Designing a minibinder against a methyltransferase domain-containing protein

How does a small helical protein grip a surface made largely of loops? Our target, a methyltransferase domain-containing protein, posed that problem. Its site mixed aromatic rings, leucines and prolines, which offer oily surface to bury, with charged side chains and backbone groups, which need polar partners once water is pushed aside.

The target sequence, possibly a single domain of the protein, was: MSEQRNFPDWQELYRTTPAERLPWYHAGLDPDLAQALERLQVARGRALDLGTGPATQAFALAERGFDVTGTDLSHAAVEQAAAQAAQRGAAVRFVQDDILDSRLDGRFDVVFDRGCFHVLPPDRRGDYVRALRRLVAPGGFFFLKCFSAMEPWTEGPYRFTPEEIREIFGAEFELLSSEETVYQGTLNPLPRALFSVLRPR

The starting binder, 84 residues long, was: MSEEERRRERNRERYRSWFRQFAFSLRDAAEERYGPDGVSEDDLFDAIESAYSVMAFFYPEIDPDGNGERLKRELLDEFLEERR

The two are predicted to dock like this:
């Protein structure tokens, strides 16, 4: 059965709601990513924050010494993030880009997707994986934070099991780990999430 | 009561709690920006409606009656009582 979801107009929600009040807002680096980078001994390099939104992850990666690019489909998000970077004196580059038809040039040692993949149409996941494969450098890593199939909803963002992640990415990426965790944000208790670590084949 | 029914009730309670948390967060943001005296009853209701719409999208069973009128009214009454 083909599964099509009616997603709200996220653009309108972001326009009308202060970023720091959104349920999934997290100001610091995602704790699962921080732990994974330490475990893999990845302390520097070029990093891509896919679907950067309010850019919290991009700024957090830059504070750790990465050479960071943040991308978003929304031109408005990119402009706001660039303005915030200027205010902070942060050396982070922001680029408007559609990951499903990406025009990014270069390769990244770290690619982080927190919340972008799990809203994509299922029939476009192949395009996502192919674009991603071009962006992750040899010896680099792809980190994915999405919602877990342990959550009961049927209408929100797509939810995944580790087995589904292995199936979706497996032609191009080796799945190193995929573990249940929580999606950091403003809610208590936090929603269930899946954090996956992958590397190019 | 079956294990599945207990799980549905726990989920419903969780999403109602998340609705409240988000609504309070939006109210607090408005009060921080305009001061408590600068936040109208209509502004409070808009915050409640926004929070409810998001949570009900994720979990439509949040209110068995379908559109959350009781939940939204109760929370609005709570916000107004706190302002006294």
């Amino acid at each position: 059965m083909s599964e099509q979801r009616n997603f709200p107009d996220w653009q309108e929600l972001y326009r009308t709601t202060p970023a720091e009040r959104l349920p999934w807002y997290h100001a610091g680096l995602d704790p699962d990513l921080a732990q994974a980078l330490e475990r893999l001994q990845v302390a520097r390099g070029r990093a891509l924050d896919l679907g950067t939104g309010p850019a919290t992850q991009a700024f957090a990666l830059a504070e750790r010494g990465f050479d960071v690019t943040g991308t978003d489909l929304s031109h408005a998000a990119v402009e706001q993030a660039a303005a915030q970077a200027a205010q902070r004196g942060a050396a982070v580059r922001f680029v408007q880009d559609d990951i499903l038809d990406s025009r990014l040039d270069g390769r990244f040692d770290v690619v982080f997707d927190r919340g972008c993949f799990h809203v994509l149409p299922p029939d476009r996941r192949g395009d996502y994986v192919r674009a991603l494969r071009r962006l992750v450098a040899p010896g680099g890593f792809f980190f994915l934070k999405c919602f877990s199939a342990m959550e009961p909803w049927t209408e929100g963002p797509y939810r995944f099991t580790p087995e589904e992640i292995r199936e979706i990415f497996g032609a191009e990426f080796e799945l190193l780990s995929s573990e249940e965790t929580v999606y950091q944000g403003t809610l208590n208790p936090l929603p269930r999430a899946l954090f996956s670590v992958l590397r190019p084949r | 009561m079956s294990e599945e029914e207990r799980r549905r009730e726990r989920n419903r309670e969780r999403y109602r709690s998340w609705f409240r948390q988000f609504a309070f967060s939006l109210r607090d943001a408005a009060e921080e920006r305009y001061g408590p005296d600068g936040v109208s009853e209509d502004d409070l209701f808009d915050a409640i409606e926004s929070a409810y719409s998001v949570m009900a999208f994720f979990y439509p069973e949040i209110d068995p009656d379908g559109n959350g009128e009781r939940l939204k009214r109760e929370l609005l009454d709570e916000f107004l009582e706190e302002r006294r």

All effects on binding were predicted by evaluating modelled interfaces, so neither structures nor outcomes were measured. At each step, a script made substitutions in the best design so far, which I will call the incumbent.

We begin on the binder's first helix with Q21->S, which was expected to reduce affinity. The glutamine had rested against target N188 and hydrogen-bonded to its backbone. With serine, the binder could not be placed with confidence. Serine is also polar, but it was probably too short to reach that loop. The starting design stayed.

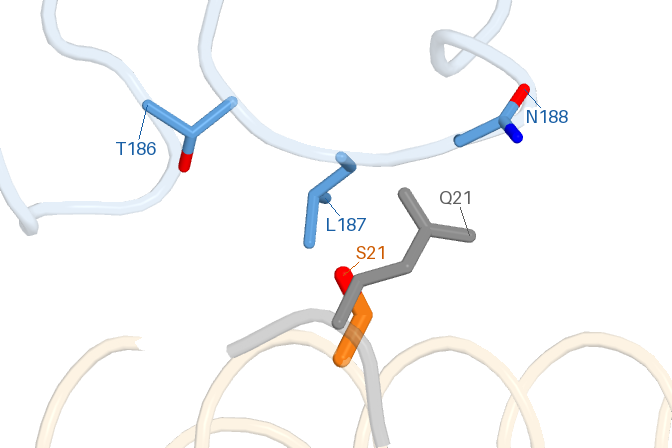
Q21->S beside target T186, L187 and N188, with the old side chain in gray, the new one in orange and target residues in blue. Throughout, dashed lines are the polar contacts of just the one model drawn; the text follows the consensus of the predictions, so the two can differ.

Q21->A + F58->S was strongly disfavored by the calculation. Alanine removed the amide that had bonded to target N188, while serine removed a ring on the second helix that had leaned on target P157. No reliable bound structure emerged, and the cost could not be divided between the substitutions.

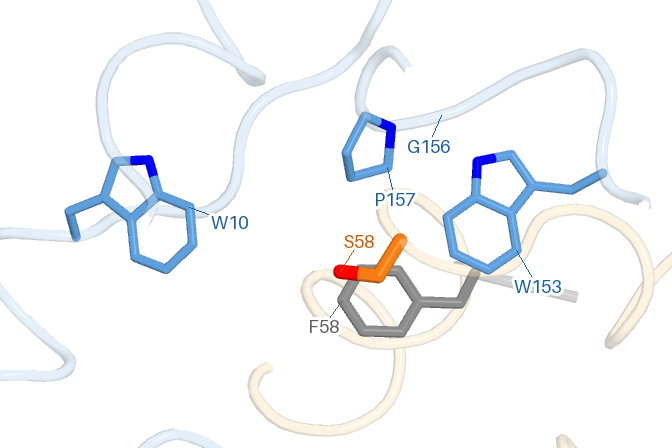
F58->S with target W10, W153, G156 and P157.

Next came W18->L + S25->W, predicted to be very damaging. Binder W18 had lain against target L187 and P191 and hydrogen-bonded to the backbone of P189, while binder S25 had bonded to target R21. Leucine has no polar side-chain group, and tryptophan needs far more room than serine. Either could have mattered, but the modelled complex was too uncertain to say.

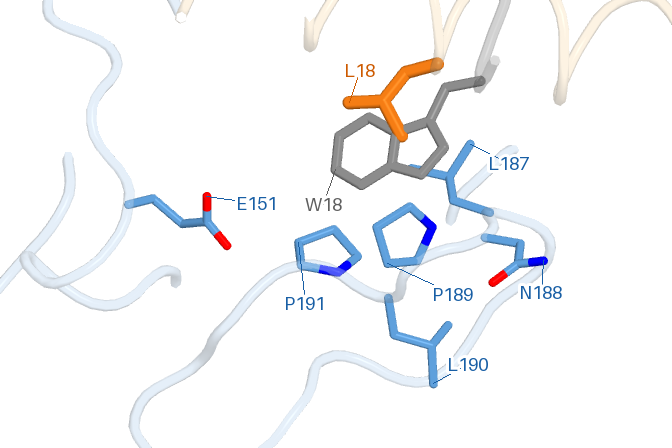
W18->L with target E151 and the loop from L187 to P191.

The design with R14->Y + Q21->W was expected to be a much weaker binder. It gave up the charge behind a salt bridge to target E151, and it put a bulky ring where glutamine had met target N188. Again the model found no trustworthy placement, and the starting design remained the incumbent.

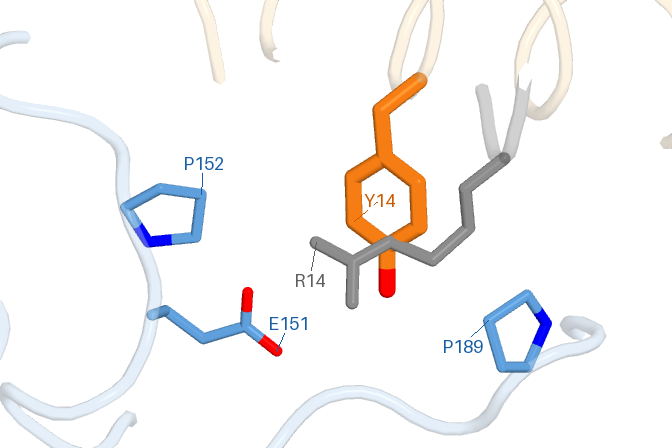
R14->Y near target E151, P152 and P189.

On the second helix, F57->D was predicted to be tolerated, with no clear gain. The phenylalanine had nestled against target F7, P8 and W10, whereas the aspartate only grazed target E155 and G156. Binder V54 now met target W10, and binder Y15 reached target P152, which may have made up for the missing ring. The substitution was not kept.

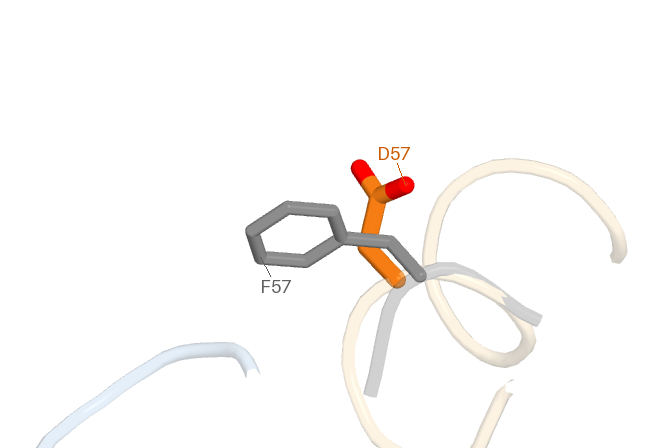
F57->D, with the old binder superimposed on the new pose.

The calculation disfavored the following step, F22->Y + V54->A. Tyrosine sat against target P23 just as phenylalanine had, and alanine gave up valine's faint contact with target L13. Elsewhere, binder S25 lost its hydrogen bond to target R21, and binder M55 left target L187. These indirect losses may explain the result, though neither could be traced to one substitution.

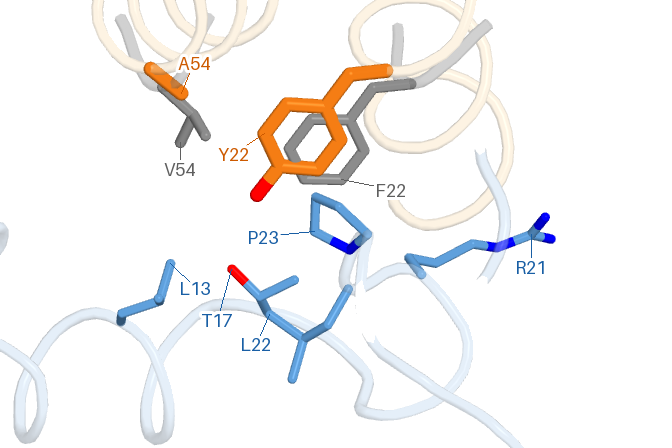
F22->Y + V54->A with target L13, T17, R21, L22 and P23.

Y15->N + A56->N was expected to enhance affinity, and this design became the incumbent. The local contacts did not explain why. On the first helix, binder N15 only brushed target W153, where tyrosine had packed, and position 56 on the second helix had no lasting contact before or after. The gains lay elsewhere: binder V54, F57 and Y59 settled against target W24, V119 and F147, respectively. Perhaps the pair let the second helix and the loop after it sit more snugly.

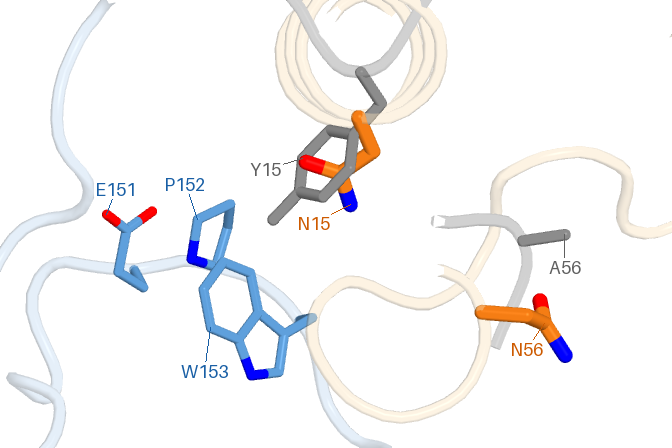
Y15->N + A56->N with target E151, P152 and W153.

On that background, F22->W + S25->W was predicted to be very harmful. Binder F22 had fitted against target T17, R21 and P23, with binder S25 bonding to target R21 a helical turn away. Placing tryptophans so close together plausibly overcrowded this face of the helix, although there was no dependable structure in which to check.

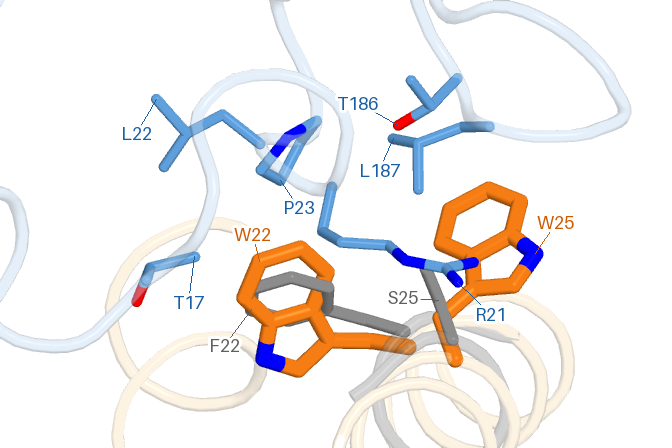
F22->W + S25->W among target T17, R21, P23, T186 and L187.

R8->W + F22->V was predicted to be harmless but no better, so the incumbent stood. Binder R8 had only skimmed target T154, and tryptophan found no steady partner. Valine kept just a light touch on target R21, P23 and L187. Meanwhile binder L26 closed on target R21 and binder V54 on target P23, suggesting that other side chains could cover for the lost phenyl ring.

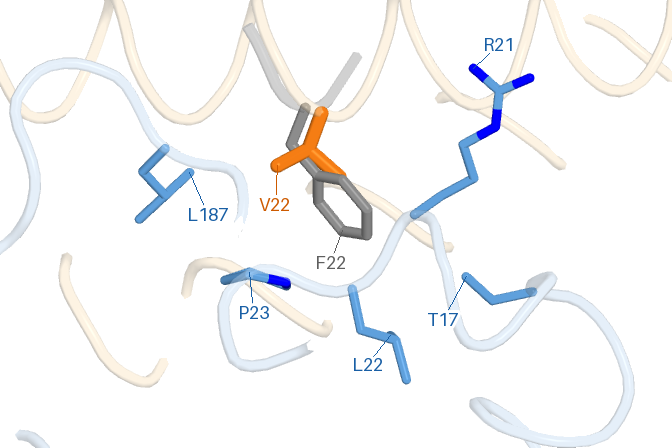
F22->V with target T17, R21, L22, P23 and L187.

With W18->N + Q21->T, the step was expected to reduce affinity sharply. Asparagine still touched target L187 and made a hydrogen bond to the backbone of N188, but it lost tryptophan's packing on target P189 and P191 and its bond to P189. Threonine made no lasting contact at all. Small polar side chains apparently could not hold this loop as the ring and the longer amide had together.

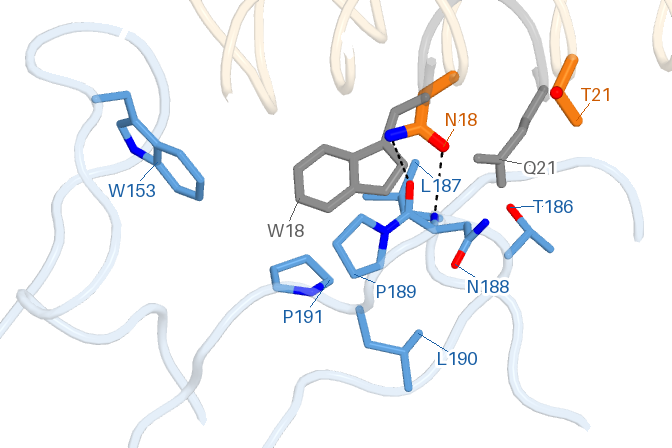
W18->N + Q21->T with target W153 and the loop from T186 to P191.

The single substitution W18->Y was favored by the calculation and carried forward. Tyrosine reproduced tryptophan's contacts, covering target L187, P189 and P191 and hydrogen-bonding to the P189 backbone. Both residues combine a flat ring, well suited to lying against proline, with a hydrogen-bond donor. Binder E61 also gained contact with target W153. The smaller ring may have allowed a better overall fit, but the contacts at position 18 did not account for the advantage.

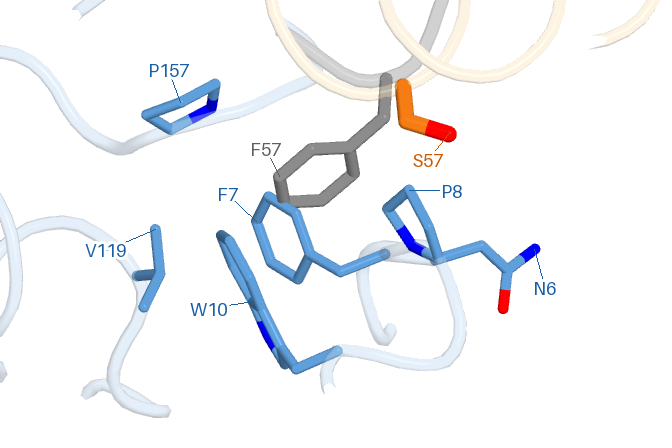
F57->S.



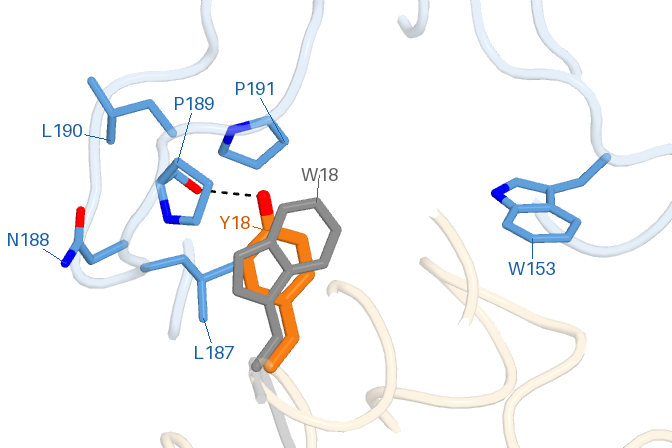
W18->Y with target W153, L187, P189 and P191.

Just before that step, while the incumbent still carried W18, F22->V + F57->S had been predicted to be tolerated, without gain, and was not kept. Valine again only grazed the target. Binder F57 had touched target N6, F7, P8, W10, V119 and P157, and serine retained only P8. New packing of binder V54 on target P23 and binder P60 on target G156 may have compensated.

From the Y18 incumbent, S25->W + E32->Y was strongly disfavored by the calculation. Tryptophan pressed on target R21, T186 and L187, where serine had by now only brushed R21. Tyrosine abandoned the glutamate's salt bridge to that same arginine. Crowding, the lost charge pair or both could have outweighed the added packing.

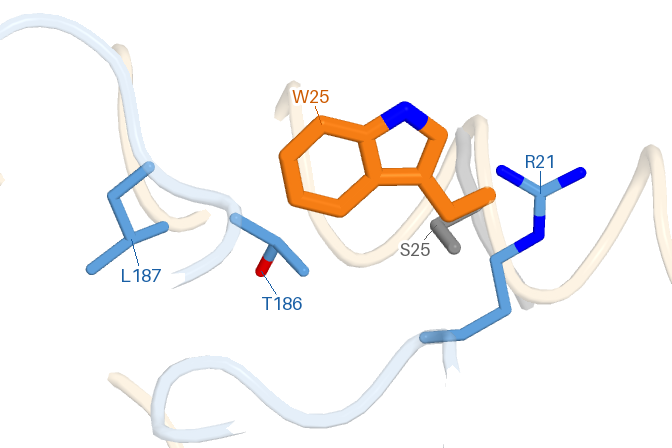
S25->W with target R21, T186 and L187.

L26->D + Y59->I was expected to give a far weaker binder. Leucine had rested on target T17, while aspartate scarcely reached target R21. In the binder's loop, isoleucine kept target L187 and found W153, but lost tyrosine's contacts with target F147 and P191. A charge in a packing position and the loss of a ring were both plausible costs.

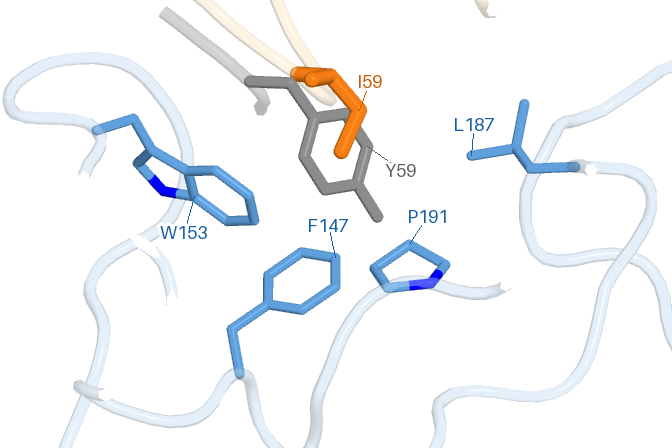
Y59->I with target F147, W153, L187 and P191.

S53->A + Y59->F was predicted to be advantageous and gave a new incumbent. Alanine, like serine, only skimmed the target near P8. Phenylalanine kept target F147 and P191 and exchanged L187 for R159. Binder F22, F57 and F58 also reached target L13, Y158 and H118, respectively, although some other contacts lapsed. Each substitution removed a hydroxyl, which may have made burial easier, but neither was tested alone.

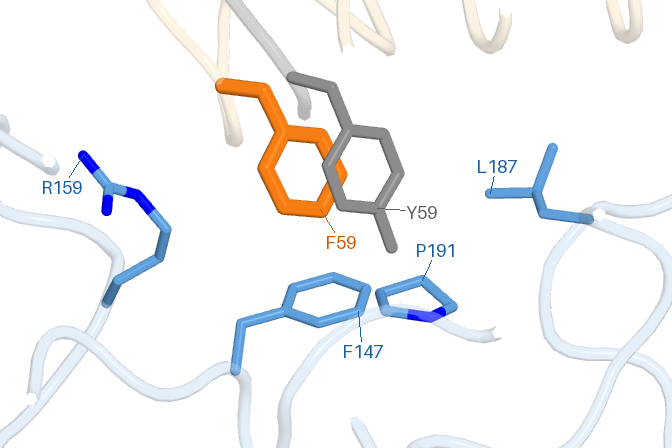
Y59->F with target F147, R159, L187 and P191.

Q21->Y + E49->W was predicted to be severely damaging. Tyrosine hydrogen-bonded to the backbone of target T186 instead of N188, and position 49 stayed out of contact. Binder F58 lost a backbone hydrogen bond to target R159, and binder R33 approached the like charge of target R15. The larger residue at 21 may have shifted the binder, though a role for the tryptophan could not be excluded.

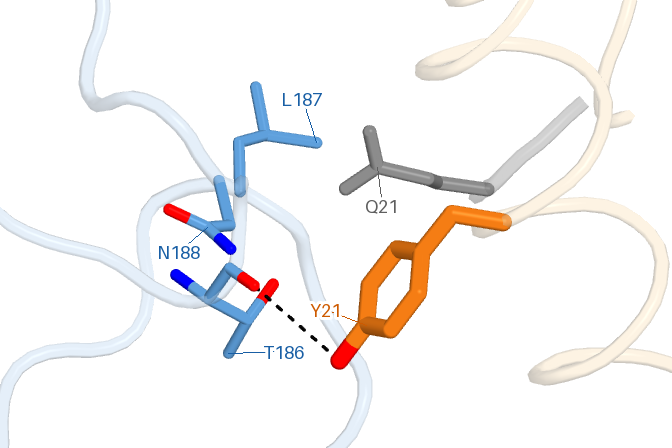
Q21->Y beside target T186, L187 and N188.

Y34->A was predicted to be harmless, with no benefit, and was not adopted. Neither side chain at this first-helix position made steady contact with the target, which probably explained the indifference.

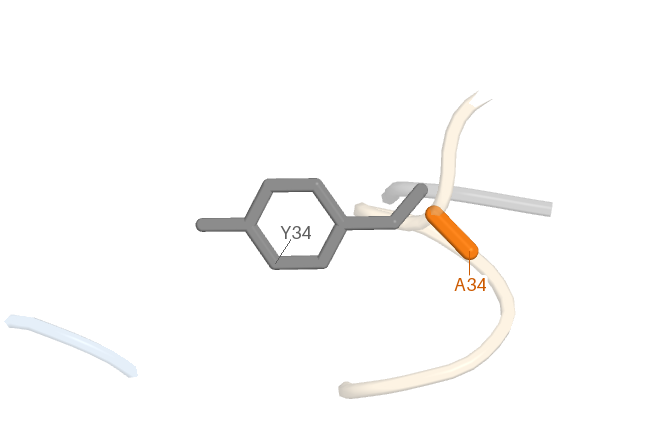
Y34->A on the binder.

The overall best design therefore carried Y15->N + W18->Y + S53->A + A56->N + Y59->F. Its interface was modelled with confidence, and it was expected to be a much stronger binder than the start.

Its sequence was: MSEEERRRERNRERNRSYFRQFAFSLRDAAEERYGPDGVSEDDLFDAIESAYAVMNFFFPEIDPDGNGERLKRELLDEFLEERR

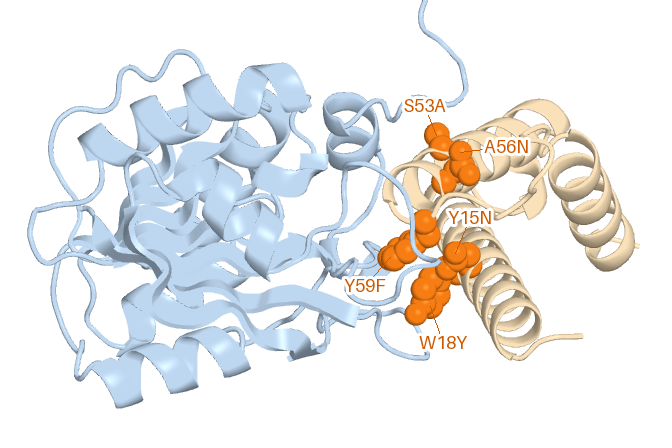
The final complex, with the target in pale blue, the binder in pale orange and the substituted side chains as orange spheres.

So what did this target want? The predictions favored a first helix that held the target loop from L187 to P191 with a hydrogen-bonding aromatic at binder position 18, preferably tyrosine, and glutamine at 21. Every design that replaced that glutamine fared worse. Near target R21, they favored keeping the binder's small S25, nonpolar L26 and acidic E32, although those were changed only in pairs.

In the best model, binder V54, F57, F58 and F59 formed a hydrophobic patch over target W10, V119 and F147. The predictions favored keeping rings at 58 and 59, again on paired evidence, while positions 22 and 57 accepted smaller residues. They argued against combinations that removed the ring at 18, put tryptophan at 25, or sacrificed a salt bridge.